Interviewer: The target is a DUF5615 domain-containing protein from Thermoprotei, and the binder is a nanobody.

Target: MSKPRLLADENIPRTAIVTLREKGYDVVSVWELSPGISDEEVVELAIKERRIIVTFDKDFGRIARLNPNLNPNTTGVILLRIPPLNPIYVAERILSVLERIENPYGKLIIVKKGAIKTITLHQ

Starting nanobody: EVQLVESGGGLVQPGGSLTLSCAASGFSIINRILAWYRQAPGKKRELVAYILPTGYTSYMKSVKGRFTISRDNAKNSVYLQMNSLRAEDTAVYYCAAFSIRRSEKYWGQGTLVTVSS

Where do they meet?

Designer: The target's site mixes hydrophobic Val28, Leu33 and Leu45 with charged Arg21, Asp26, Glu32, Glu41, Lys48 and Glu49. The nanobody engages it mainly through its CDR2 and CDR3 loops. Numbering is sequential along each chain. The structures are modelled, so every effect on binding is a prediction rather than a measurement.

Interviewer: Each variant edits the best nanobody so far, the parent. What is your verdict on Thr54→Lys/Ile100→Trp?

Designer: Unfavourable; predicted binding falls sharply, leaving no reliable pose. In the parent, Thr54 hydrogen-bonds to target Glu49, and Ile100 makes backbone hydrogen bonds to target Arg21 and Val27. Tryptophan may be too bulky for that close approach, though either edit could be responsible.

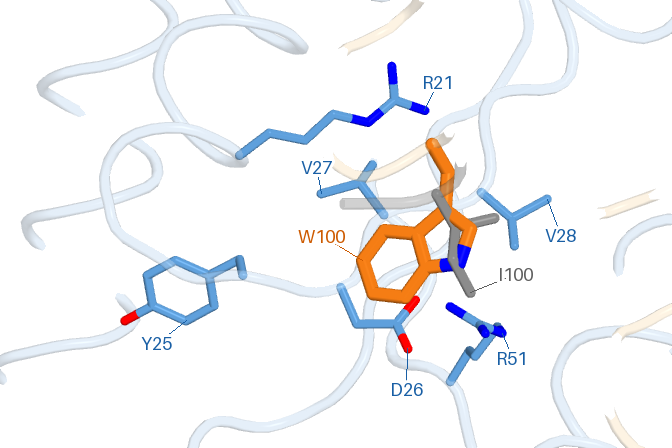
Ile100→Trp overlaid on the parent's pose, with the old side chain gray, the new one orange and target residues, including Arg21 and Val27, blue. Here and below, any dashes link polar atoms that lie close in one sampled model; some don't hold up in repeat predictions, and the text doesn't count them.

Interviewer: Does Tyr50→Leu/Arg102→Gly make the nanobody stick better?

Designer: No, modelled binding is far worse, with no dependable placement. Tyr50 in CDR2 rests against target Leu33 and hydrogen-bonds to target Glu41, a bond leucine cannot make. Arg102 only grazes the target, but glycine could loosen CDR3.

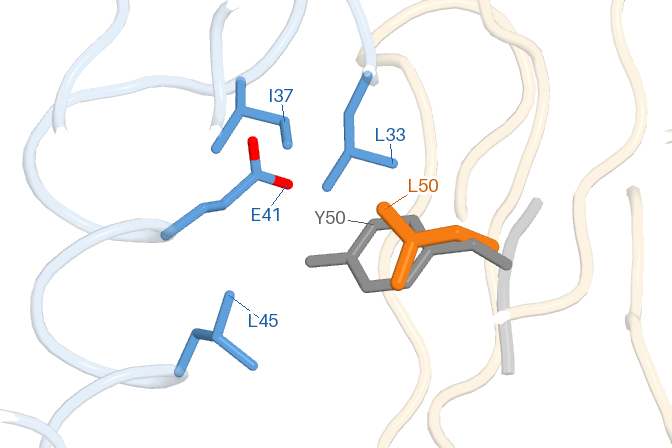
Tyr50→Leu beside target Leu33, Glu41 and Leu45.

Interviewer: Would swapping the parent for Phe98→Tyr/Arg101→His improve things?

Designer: No, a large predicted setback, and the pose is uncertain. In CDR3, Phe98 lies against target Glu32, while Arg101 skims target Arg21, Gly24 and Asp26. The added hydroxyl may fit poorly, or the lost positive charge may matter.

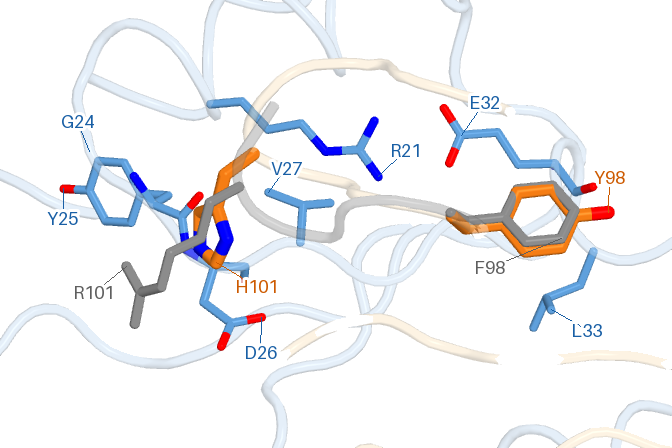
Phe98→Tyr/Arg101→His overlaid on the parent's pose, near target Asp26 and Glu32.

Interviewer: How do you judge Leu52→Phe/Phe98→Ile?

Designer: Favourable; predicted binding goes up, and this becomes the parent. Leu52 in CDR2 touches only target Glu49, whereas phenylalanine also reaches target Val28 and Leu45. Binder position 98 shifts from target Glu32 to Leu33, and the binder's Ile100 gains target Val28. Better hydrophobic coverage plausibly helps, though neither edit earns the credit alone.

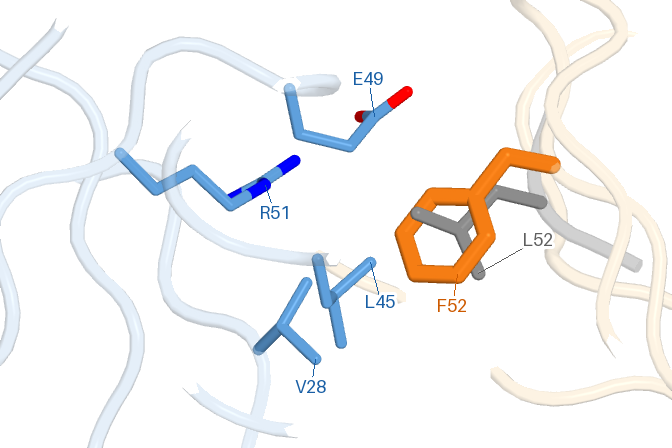
Leu52→Phe beside target Val28, Leu45 and Glu49.

Interviewer: Does Ser103→Trp/Lys105→Arg strengthen binding?

Designer: No, computed binding is much weaker, without a trustworthy pose. In CDR3, Ser103 hydrogen-bonds to target Arg21, and Lys105 to the backbone of target Glu32. Larger side chains could disrupt either bond.

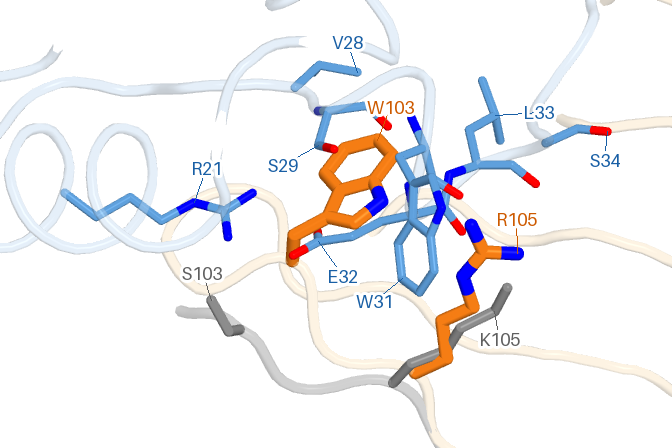
Ser103→Trp/Lys105→Arg overlaid on the parent's pose, near target Arg21 and Glu32.

Interviewer: Would Tyr56→Glu/Arg101→Thr be an upgrade?

Designer: No, a major setback is predicted, with no settled complex. Tyr56 in CDR2 lies on target Leu45 and Lys48, while Arg101 hardly makes contact. Glutamate removes the ring and brings negative charge toward an already acidic helix, which may explain it.

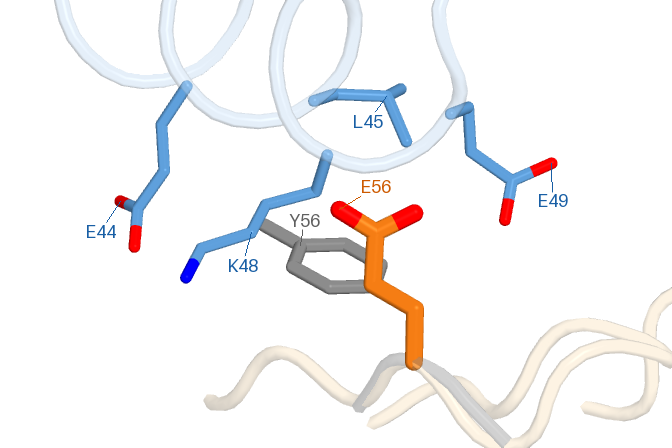
Tyr56→Glu overlaid on the parent's pose, near target Leu45, Lys48 and Glu49.

Interviewer: What is your verdict on Ile98→Tyr/Ser99→Gln?

Designer: Unfavourable; expected binding drops steeply, and no clear pose emerges. Ile98 sits against target Leu33, and Ser99 just brushes target Arg21 and Glu32. Tyrosine at 98 again accompanies a loss, suggesting a poor fit, although it is never the only edit.

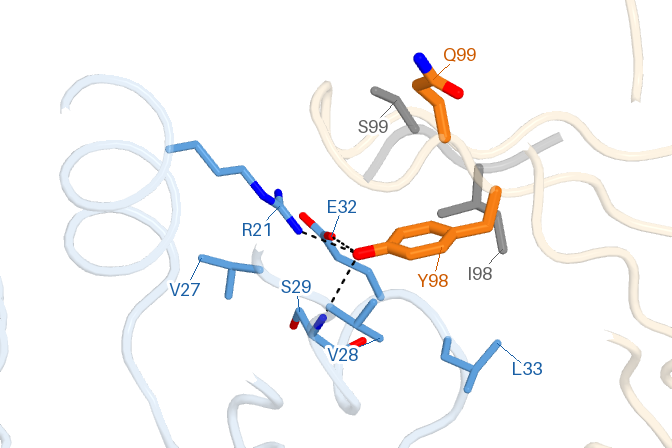
Ile98→Tyr/Ser99→Gln beside target Arg21, Glu32 and Leu33.

Interviewer: Does Phe52→Leu/Ser103→Val stick better?

Designer: No, predicted binding stays roughly where it is, so the parent stands. Leu52 gives up target Val28 and Leu45, while Val103 trades the hydrogen bond to target Arg21 for contact with target Val18. Nearby packing also shifts. Gains and losses may cancel, or neither edit may matter much.

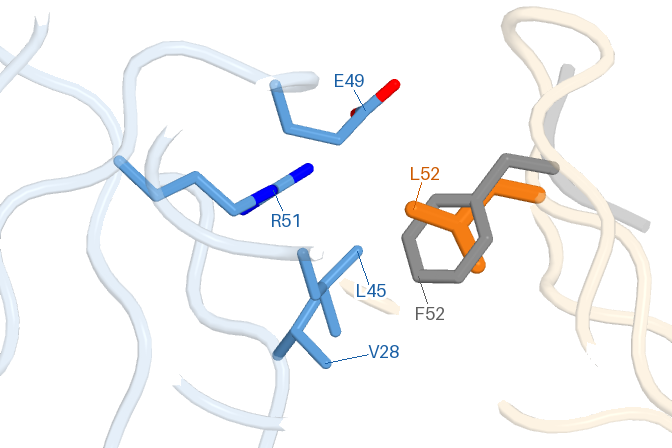
Phe52→Leu beside target Val28, Leu45 and Glu49.

Interviewer: Would replacing the parent with Ile100→Thr/Ser103→Asn help?

Designer: Yes, a predicted improvement, and both edits carry forward. Thr100 keeps the backbone bond to target Arg21 and contact with Val28, adding a hydrogen bond to target Asp26 and backbone pairing with Val27. Asn103 bonds to target Arg21 while also reaching Val18. The binder's Arg101 now forms a salt bridge with target Asp26, and its Phe52 gains target Leu33. Compact polar side chains seem to suit this charged patch.

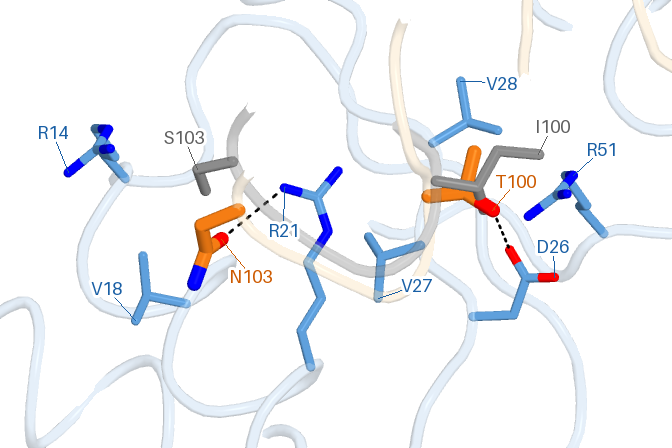
Ile100→Thr/Ser103→Asn beside target Val18, Arg21, Asp26 and Val27.

Interviewer: How do you rate Ser58→His/Ser99→Trp?

Designer: Probably unfavourable; modelled binding seems to go down. Ser58 in CDR2 hydrogen-bonds to target Glu41, whereas histidine merely leans on it. Trp99 only grazes target Arg21, so its bulk apparently offers little in return.

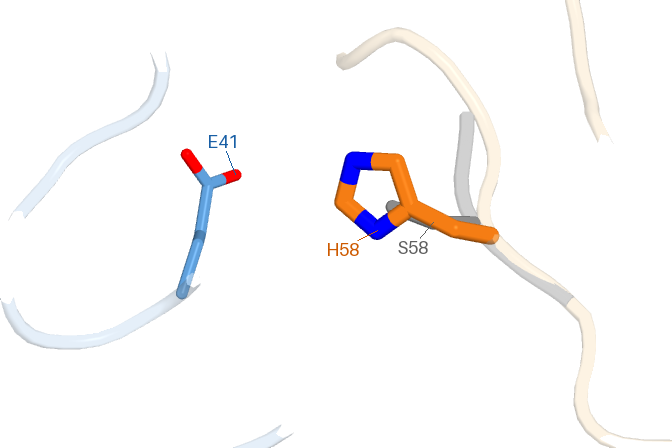
Ser58→His beside target Glu41.

Interviewer: Does Phe52→Tyr/Thr100→Tyr tighten binding?

Designer: No, predicted binding is far worse, and the placement is unreliable. Phe52 nestles among target Val28, Leu33, Leu45 and Glu49, where burying a hydroxyl could be costly. A ring replacing Thr100 could also disturb its close hydrogen bonding.

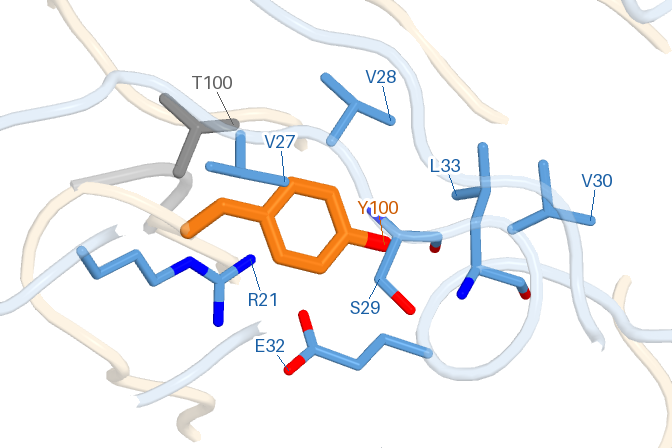
Thr100→Tyr overlaid on the parent's pose, near target Arg21, Val27 and Val28.

Interviewer: Would moving to Thr100→Leu/Lys105→Glu improve the design?

Designer: No, a severe computed setback, with no credible pose. Leucine cannot reproduce threonine's hydrogen bond to target Asp26. Glutamate cannot donate lysine's bond to the backbone of target Glu32, and may repel that residue. Since isoleucine is tolerated at 100, lost polarity there is unlikely to be the whole explanation.

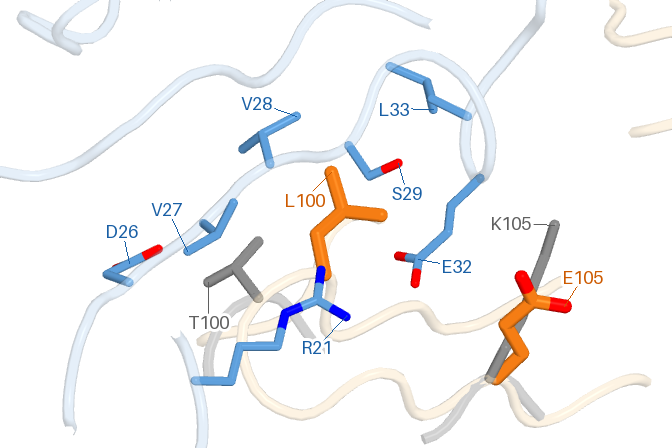
Thr100→Leu/Lys105→Glu overlaid on the parent's pose, near target Asp26 and Glu32.

Interviewer: Your verdict on Phe52→His/Arg101→Leu?

Designer: Unfavourable; predicted binding plunges, and the complex is poorly defined. Histidine puts a smaller, polar ring against target Val28, Leu33 and Leu45, while leucine cannot keep the salt bridge to target Asp26. Either could be costly.

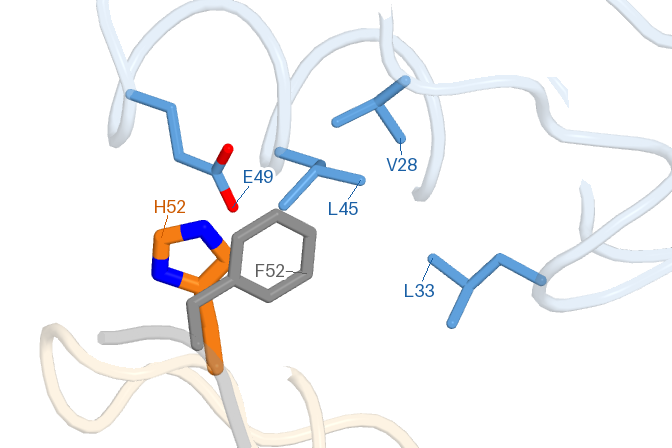
Phe52→His beside target Val28, Leu33 and Leu45.

Interviewer: Does Ile33→Phe/Phe52→Lys give a better grip?

Designer: No, expected binding is much worse, with no convincing arrangement. The binder's Ile33, in CDR1, and Phe52 both touch target Val28. Enlarging the first may crowd that spot, while lysine brings a charge onto a largely hydrophobic surface.

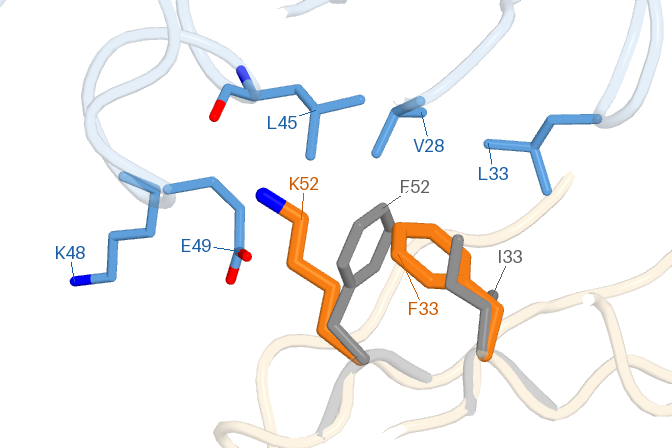
Ile33→Phe/Phe52→Lys overlaid on the parent's pose, near target Val28 and Leu45.

Interviewer: Would Tyr56→Asp/Asn103→Phe improve on the parent?

Designer: No, a large modelled setback, leaving the pose in doubt. Aspartate lacks the ring that covers target Leu45 and Lys48, and phenylalanine lacks the amide that can bond to target Arg21. Their effects cannot be separated.

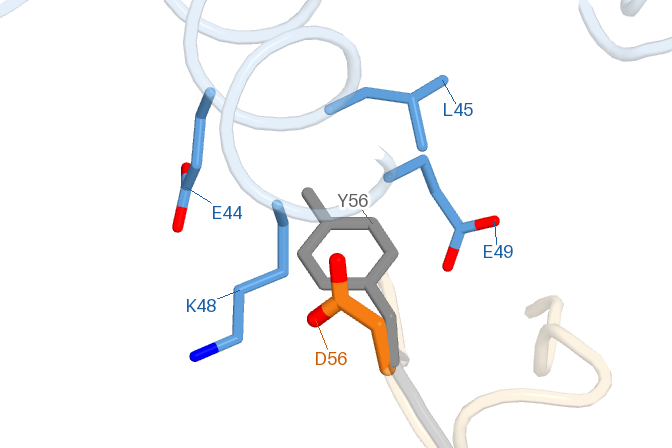
Tyr56→Asp overlaid on the parent's pose, near target Leu45 and Lys48.

Interviewer: How do you judge Tyr56→Asp/Arg102→Thr?

Designer: Unfavourable; predicted binding falls a long way. Asp56 keeps target Lys48 but loses Leu45 and sits near the like-charged target Glu49, against which the binder's Thr54 no longer packs. New backbone bonds, from binder Thr102 to target Arg21 and binder Thr57 to target Lys48, apparently cannot offset lost packing and repulsion.

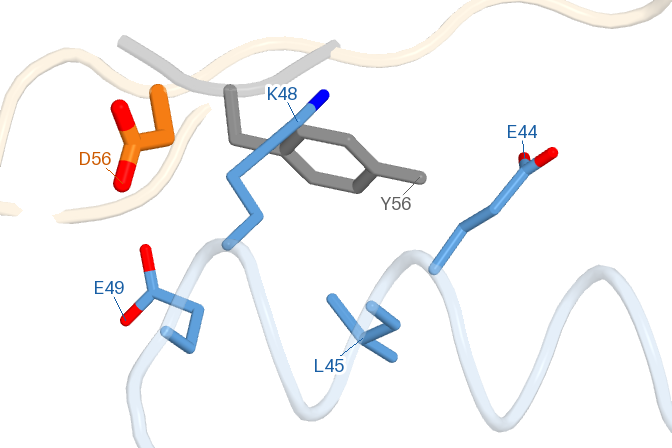
Tyr56→Asp beside target Leu45, Lys48 and Glu49.

Interviewer: Does Tyr56→Asp/Thr100→Asp make it stick better?

Designer: No, computed binding is far weaker, with no secure placement. Besides removing the ring at binder position 56, this puts an acid where threonine bonds to target Asp26. Both new charges probably face repulsion.

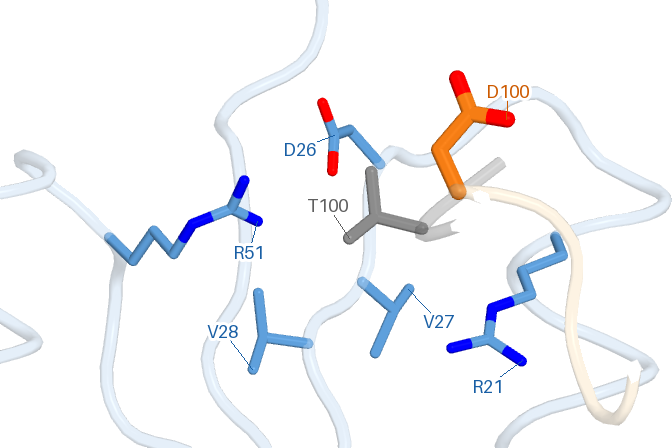
Thr100→Asp overlaid on the parent's pose, near target Arg21 and Asp26.

Interviewer: Would switching to Tyr50→Arg/Ser99→Thr help?

Designer: No, a heavy predicted setback, and the pose is unresolved. Arginine might in principle pair with target Glu41, but probably cannot mimic tyrosine's combination of that contact with packing against target Leu33. Ser99 scarcely meets the target, though branching there could alter the loop.

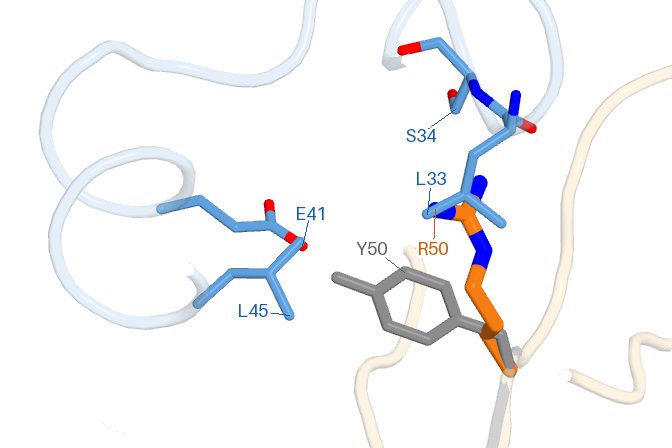
Tyr50→Arg overlaid on the parent's pose, near target Leu33 and Glu41.

Interviewer: What is your verdict on Tyr56→His/Ser99→Arg?

Designer: Unfavourable; modelled binding goes down sharply. His56 keeps target Lys48 and hydrogen-bonds to target Glu49, but loses Leu45, and the binder's Thr54 again loses its packing. Arg99 only skims target Arg21. Histidine and aspartate both forfeit target Leu45, suggesting that tyrosine's coverage matters beyond any charge effect.

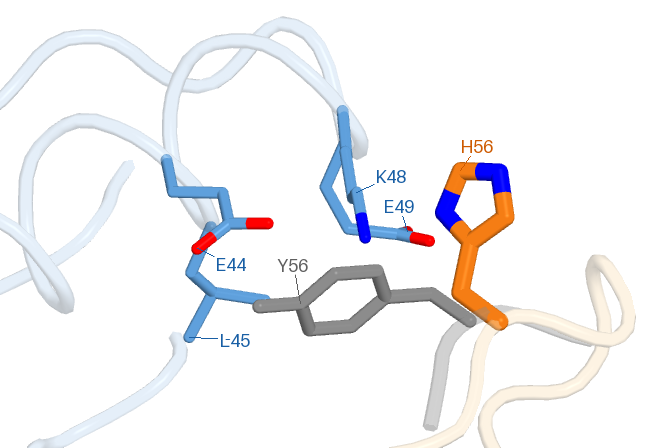
Tyr56→His beside target Leu45, Lys48 and Glu49.

Interviewer: Which design comes out best overall?

Designer: The one carrying Leu52→Phe/Phe98→Ile/Ile100→Thr/Ser103→Asn. It is predicted to bind far better than the start, with moderate confidence in its interface.

Its sequence is: EVQLVESGGGLVQPGGSLTLSCAASGFSIINRILAWYRQAPGKKRELVAYIFPTGYTSYMKSVKGRFTISRDNAKNSVYLQMNSLRAEDTAVYYCAAISTRRNEKYWGQGTLVTVSS

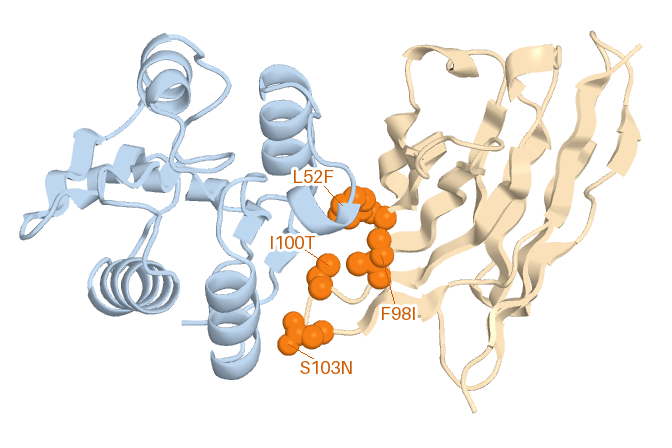
The whole final complex, with the target pale blue, the binder pale orange and side chains that differ from the start as orange spheres.

Interviewer: What does this target want from a binder?

Designer: The predictions favour hydrophobic cover over target Val28, Leu33 and Leu45, supplied by the binder's Ile33 and Ile98 and its aromatic Tyr50, Phe52 and Tyr56. Around that, they favour hydroxyls facing acids: binder Tyr50 and Ser58 at target Glu41, Thr54 at target Glu49, and Thr100 at target Asp26. In CDR3, they also favour positive Arg101 by target Asp26, compact Asn103 by target Arg21, and Lys105 donating to the backbone of target Glu32.

They disfavour variants with acids at binder positions 56, 100 or 105, large rings at 100 or 103, tyrosine at 98, more polar residues at 52, or replacements for Tyr50 and Tyr56. Because the edits come in pairs, each single-position preference remains an inference.